A phenylalanine in a loop of the target, a lipid/polyisoprenoid-binding YceI-like domain-containing protein from Polynucleobacter, lay against side chains from all three helices of a 65-residue minibinder. Every structure described here, and every gain, loss or tie, was a computational estimate rather than a measurement.

Target sequence: MNFFYITALLLTLVTSSAQAAEIYITDPEHTFVSFSYKHLAYSIQTSRFDRVNGTITLNDQMDGGAIDVAIETGSVSTGSDTFNKLLRSESYFNSEKFPVAKFTSDKVIFNDQTITSLSGELTIKGITKPVNIEVSNFACSRNLITLKYMCGANASAKLSRSEFDLGKYVPFVGDEISLNIVIEASKE

Starting binder: SSSAYSGYSDEELDAEADAILDFIERAYRANPEANPEFRDVVENMTPGTRRKHREALKEILQTPI

Here is the predicted structure of the unmutated complex.
């Protein structure tokens, strides 16, 4: 009796509807990561990475997202060409071997359609550690001249540089790093 | 190498490194809660660890960091 086998094939479920995902590309001219540390009990020194690129995926309801950011370690800028070269060297970022530091997250925390924090993984010199990022400003608007829908944010984090094999001269050059992050991104 | 171009003698570098250690100790003791990173350096100082710290500070002085 072949009639019973035909009815079993009609129960193919269409898999769950994907939420509409909106892709934002960071503006490299307005996206930077700065880091600060104590120096010899004298001062807090600040440097930055000049080249940061990323993709931020947000759902259209602004209640979920994912982040993928690449930091060019060779773009470190201290205000000193000699120090920049030192930081790129094997004893520090080793930028020839590790040209990219990477941050990824799929745990973006919203409050009332505003991003307030995120948890993710930071990889520097091939070493991956969890990091929590606090968002202190988040705003989106359409630019009526360019017609681009733009989002901007300021964010901060703290980390221990010795956890990334960057602990040379601790504690005289401070182990605690304060990250200050600025991002501007446009919707594709 | 940037260390190869220091204009200071080893004796001058020793003296400056020791002065920095003395400054770090004073800063820590004046406000330990503001400088917790120096607690081990200051409170657990021995002749051996002081010598290790001095050599690290001399390297810092001869680099642009």

That phenylalanine, F172, met the binder's L21, I24, F38, V41, H53 and L57. Nearby, target Y169 lay against binder E59, I60 and I65. The target's K38–Y42 stretch offered a lysine, nonpolar side chains and backbone groups, while binder P64 rested on a target helix at T82, F83 and L86.

## Variant 1: I20Y and F38V

With I20Y and F38V, the binder's predicted affinity fell, and the starting design remained the incumbent. In helix 1, I20 had only grazed target L40 and Y42, whereas the tyrosine lay against L40 and A41 and hydrogen-bonded to the A41 backbone. In helix 2, however, valine gave up the contacts of F38 with target A41, P171 and F172, and binder F23 lost target Y42. Those losses may have outweighed the new bond.

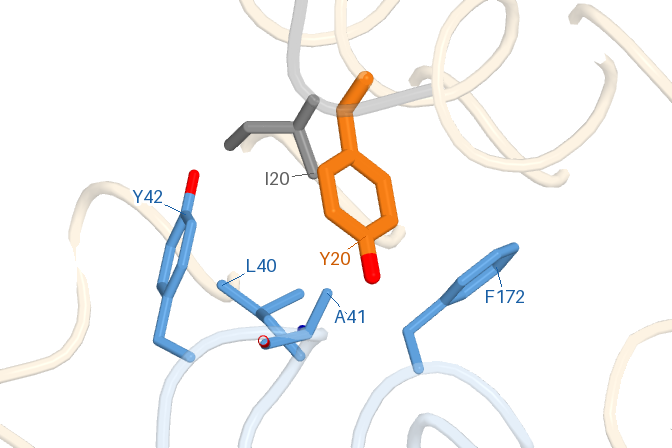
I20Y beside target L40, A41 and Y42, with the old side chain gray, the new one orange and target residues blue. Dashes in these pictures mark polar contacts in a single prediction; the text counts only contacts that most of the models share.

## Variant 2: H53N

For H53N, the computed result was essentially no change from the incumbent, which stayed. Asparagine touched target F172 from helix 3 as histidine had, suggesting that this contact did not require a ring.

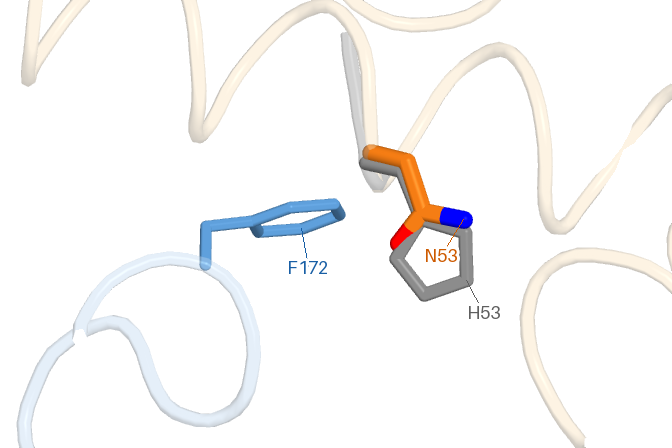
H53N beside target F172.

## Variant 3: E37K and E59D

Carrying E37K and E59D, the design was predicted to bind more weakly than the incumbent and was dropped. Binder E37 had formed a salt bridge with target K38. The lysine still touched K38 and hydrogen-bonded to the backbone of K38 and L40, but it put like charges together. Since D59 preserved the glutamate's hydrogen bond and packing with target Y169, the charge reversal seemed the likelier cause.

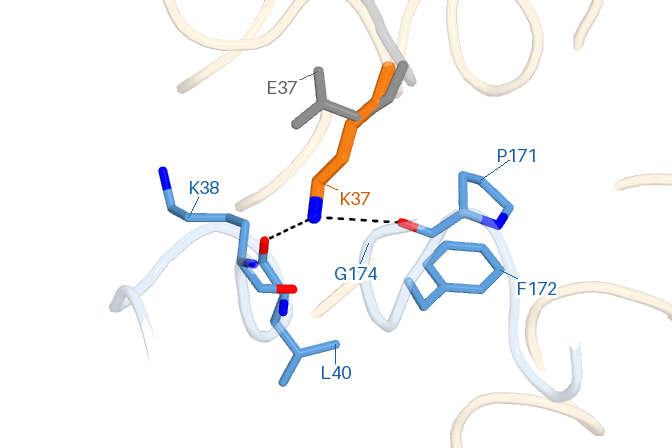
E37K with target K38, L40 and P171.

## Variant 4: F23H and A56M

Applied together, F23H and A56M were predicted to benefit binding, and both were carried forward. Histidine kept the phenylalanine's contacts with target A41 and Y42 and added a hydrogen bond to the A41 backbone, which a phenyl ring cannot supply. In helix 3, A56 had scarcely reached target Y169, while the longer, flexible methionine lay against both Y169 and F172. Either substitution, or both, could have produced the gain.

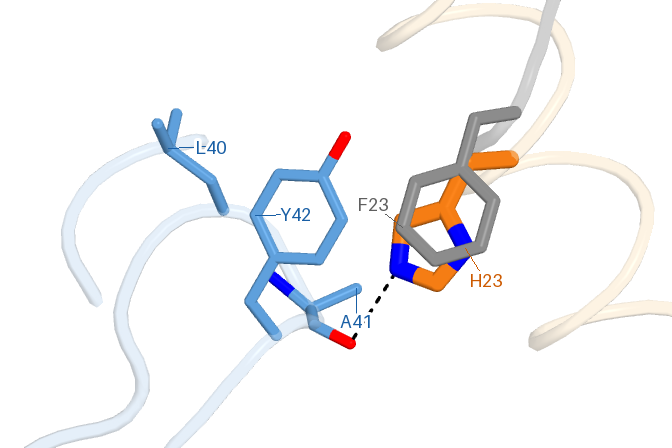
F23H with target L40, A41 and Y42.

## Variant 5: I20F and P64F

In modelled binding, I20F and P64F left the design far inferior to the incumbent, and neither was kept. F20 touched target L40 and Y42 as isoleucine had, but neighbouring binder H23 lost its bond to the A41 backbone. In the tail, P64 had rested on target T82 and L86, and phenylalanine found no stable contact. Bulk at position 20 may have displaced the histidine, and removing proline may have loosened the tail.

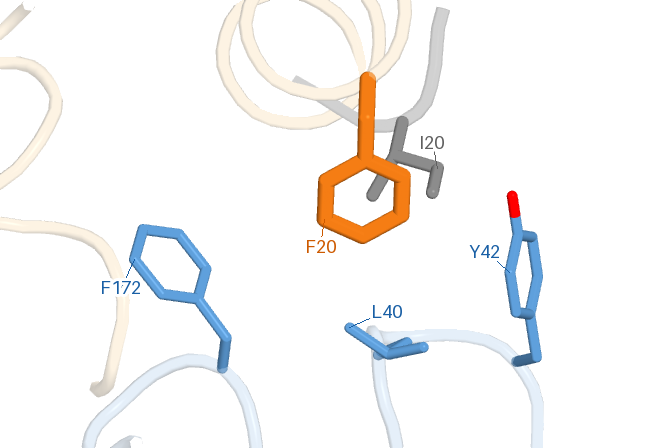
I20F with target L40, Y42 and F172.

## Variant 6: E59W and I65K

With E59W and I65K, the target was expected to be held far more weakly, so the incumbent stood. Binder E59 had hydrogen-bonded to target Y169, and I65 had nestled against F83 and Y169. The variant could not be placed reliably on the target, leaving no new contacts to interpret. A charge among those aromatic rings could be costly, as could the tryptophan's bulk.

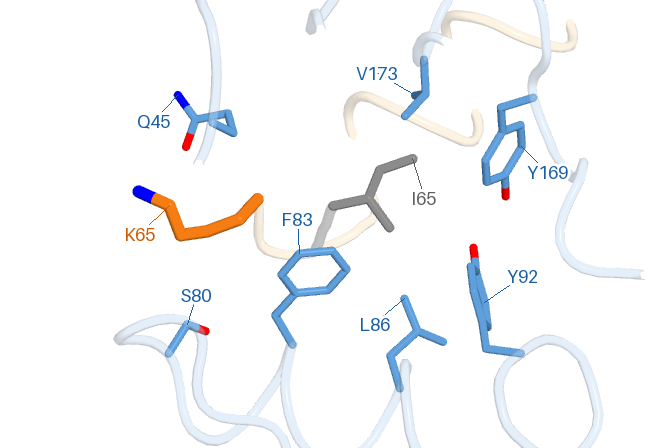
I65K with target F83, Y92 and Y169.

## Variant 7: F38P and E59R

When the binder carried F38P and E59R, its computed affinity fell sharply, and the pair was discarded. Proline lost target A41 and F172 and only brushed P171, while arginine touched Y169 without the former hydrogen bond. Binder E37 traded its salt bridge for contacts with target G174 and D175, and binder H23 lost Y42 and its bond to A41. Such widespread changes suggested that proline had disturbed helix 2.

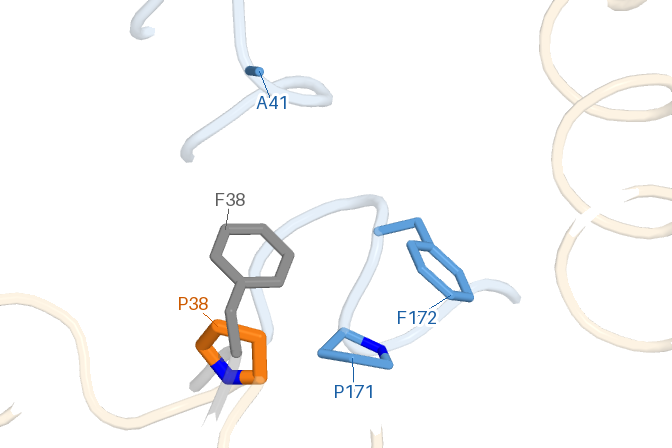
F38P with target A41, P171 and F172.

## Variant 8: A27S and F38N

The prediction for A27S with F38N was a regression, and the incumbent was retained. Serine lost the alanine's marginal contact with target A41. The small, polar asparagine merely skimmed P171, abandoning A41 and F172. Binder E16 gained a hydrogen bond to target Y42, but binder H23 lost Y42 and its A41 bond, and binder A34 its bond to K38. Loss of nonpolar bulk at position 38 was again a plausible cause.

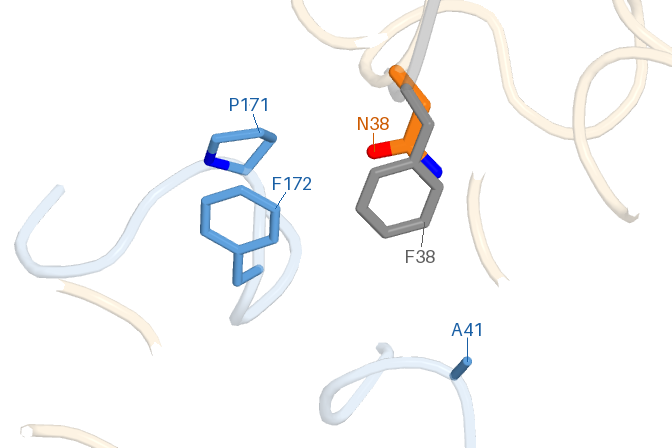
F38N with target A41, P171 and F172.

## Variant 9: I65Y

Carrying I65Y, the design was modelled as binding about as well as the incumbent and was not adopted. Tyrosine kept the backbone hydrogen bond to target H39 and the contacts with F83 and Y169, reached L87, Y92 and V173, and hydrogen-bonded to R161. Binder H23 also gained a bond to the target's L40 backbone. These richer contacts did not explain the tie.

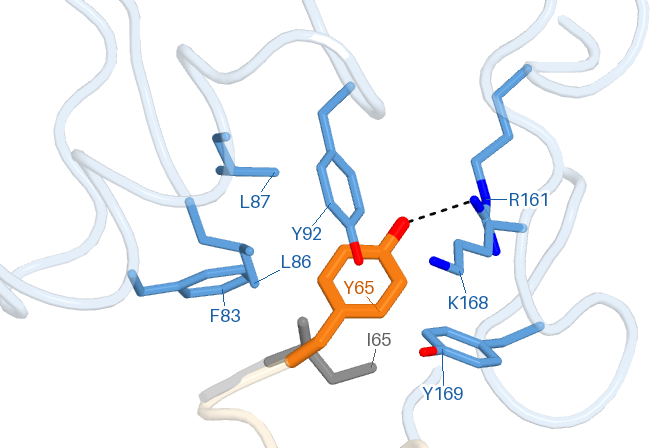
I65Y with target F83, L87, Y92, R161 and Y169.

## Variant 10: I65V

At the same position, I65V was predicted to be beneficial, and it joined the incumbent. Valine retained the backbone bond to target H39 and the packing against F83 and Y169, and added Y92. A compact branched side chain perhaps settled more easily among these rings. Reaching Y92 was unlikely to be the whole reason, since tyrosine had done so too.

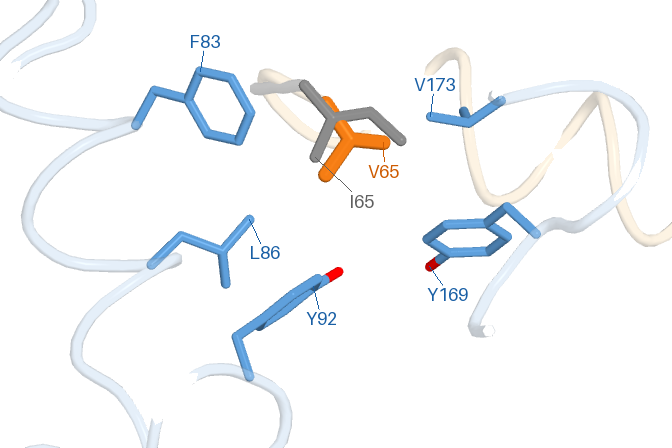
I65V with target F83, Y92 and Y169.

## Variant 11: N35Y and T63S

In predicted binding, N35Y and T63S made the design superior to the incumbent, and both loop substitutions were kept. N35 had hardly touched target K38, whereas tyrosine lay against A41. Serine gave up the threonine's glancing contacts with target L86 and Y169. Elsewhere, binder E37 gained target P171, and binder V65 lost Y92. Covering the A41 methyl group with a ring could have helped, though neither substitution was tested alone.

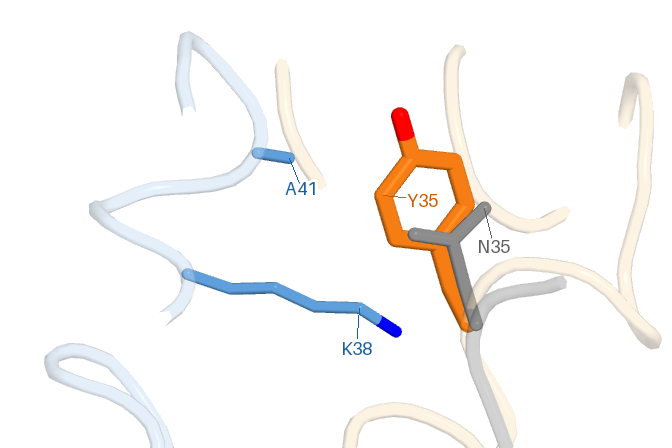
N35Y with target K38 and A41.

## Variant 12: H23V and I60E

With H23V and I60E, the modelled hold on the target was far weaker, and the incumbent stayed. Valine lost the histidine's hydrogen bonds to the target's L40 and A41 backbone and only grazed Y42. E60 kept the isoleucine's contact with target Y169, reached V173 and hydrogen-bonded to H39, but brought a charge into largely nonpolar surroundings. Binder E59 exchanged its Y169 bond for a salt bridge with K168. The new interactions probably could not repay the lost bonds and the cost of stripping water from a carboxylate.

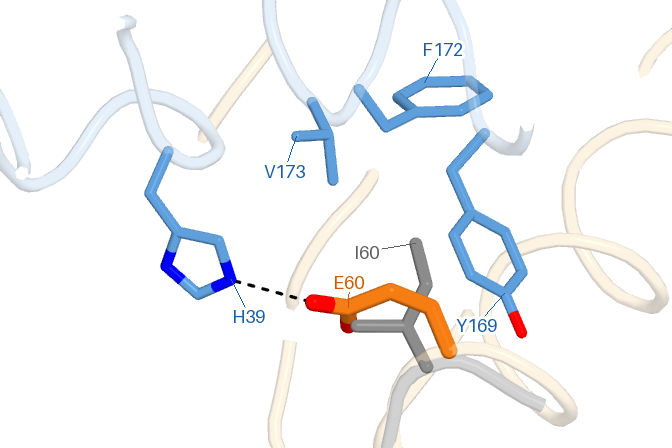
I60E with target H39, Y169 and V173.

## Variant 13: F38I and E59R

When the binder carried F38I and E59R, its predicted affinity held about steady, and neither was retained. Isoleucine lost target F172 but stayed against P171, unlike valine, proline and asparagine. Arginine again touched Y169 without a hydrogen bond, and binder E37 again left its salt bridge for target G174 and D175. This pointed to proline as the main liability in variant 7, although the incumbent had since changed.

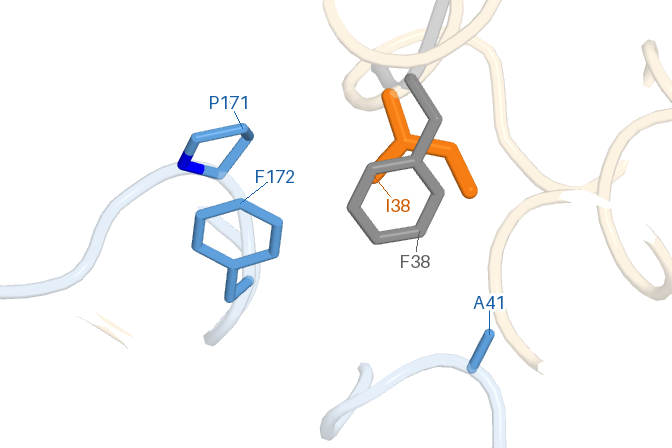
F38I with target A41, P171 and F172.

## Variant 14: M45E and H53N

For M45E with H53N, the computed result was no real change, leaving the incumbent in place. Binder loop position 45 made no lasting target contact with either side chain, and N53 once more preserved the contact with target F172.

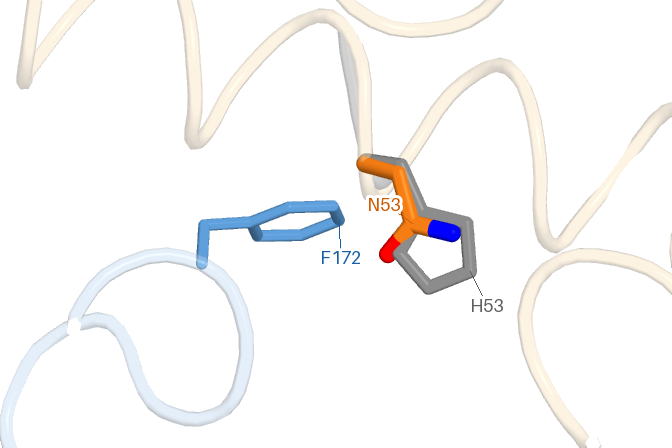
H53N next to target F172.

## Variant 15: A34T and Y35M

Carrying A34T and Y35M, the design was expected to bind much like the incumbent and was set aside. Threonine lost the backbone hydrogen bond to target K38, and methionine barely reached A41. New contacts of binder I60 with target L40 and binder V65 with Y92 may have compensated. Either way, the tyrosine appeared replaceable.

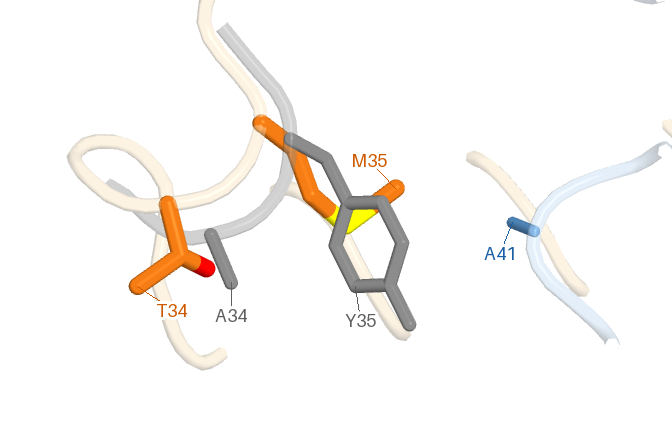
A34T and Y35M with target A41.

## Variant 16: E59D

Applied alone, E59D was predicted to be neutral for binding, so glutamate stayed. The shorter aspartate kept both the hydrogen bond and the packing with target Y169. This supported E37K as the cause of the loss in variant 3, albeit on a different background.

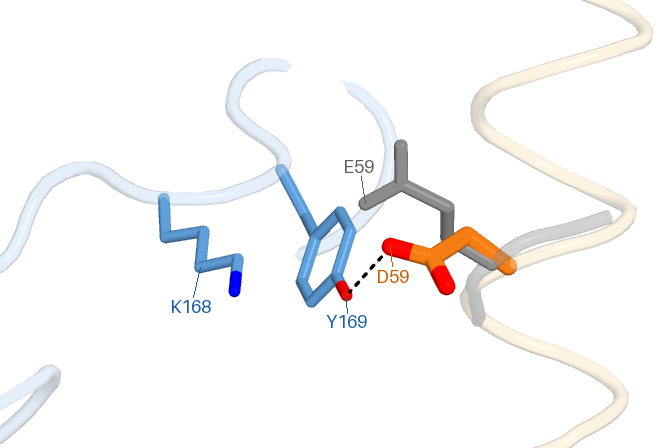
E59D with target K168 and Y169.

## What the target wanted

The best design was variant 11, which carried F23H, N35Y, A56M, T63S and I65V and was predicted to bind far better than the start.

Final binder: SSSAYSGYSDEELDAEADAILDHIERAYRANPEAYPEFRDVVENMTPGTRRKHREMLKEILQSPV

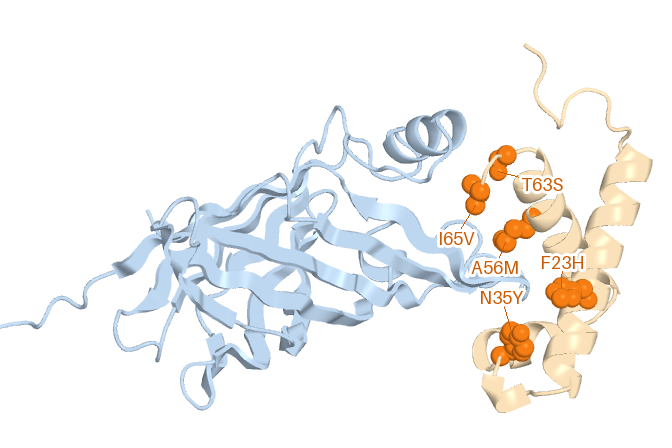
The final complex, with the target pale blue, the binder pale orange and side chains that differ from the start as orange spheres.

The predictions favored a largely nonpolar surface around target F172, P171 and Y169, supplied by binder F38, M56 and I60 along with L21, I24, V41 and L57, the last four never varied. Position 38 suited a sizeable hydrophobic side chain. Along the target's K38–Y42 stretch, they favored a histidine at binder position 23, able both to pack and to bond to backbone, and glutamate over lysine at 37. In the tail, they favored proline at 64 and a compact valine at 65.

Binder positions 34, 35, 45, 53 and 59 tolerated some change. The choices to avoid, all inferred from paired substitutions, were small or polar residues or proline at 38, charges at 60 or 65, valine at 23, and aromatic bulk at 20 or 64. Extra contacts alone did not ensure better predicted binding.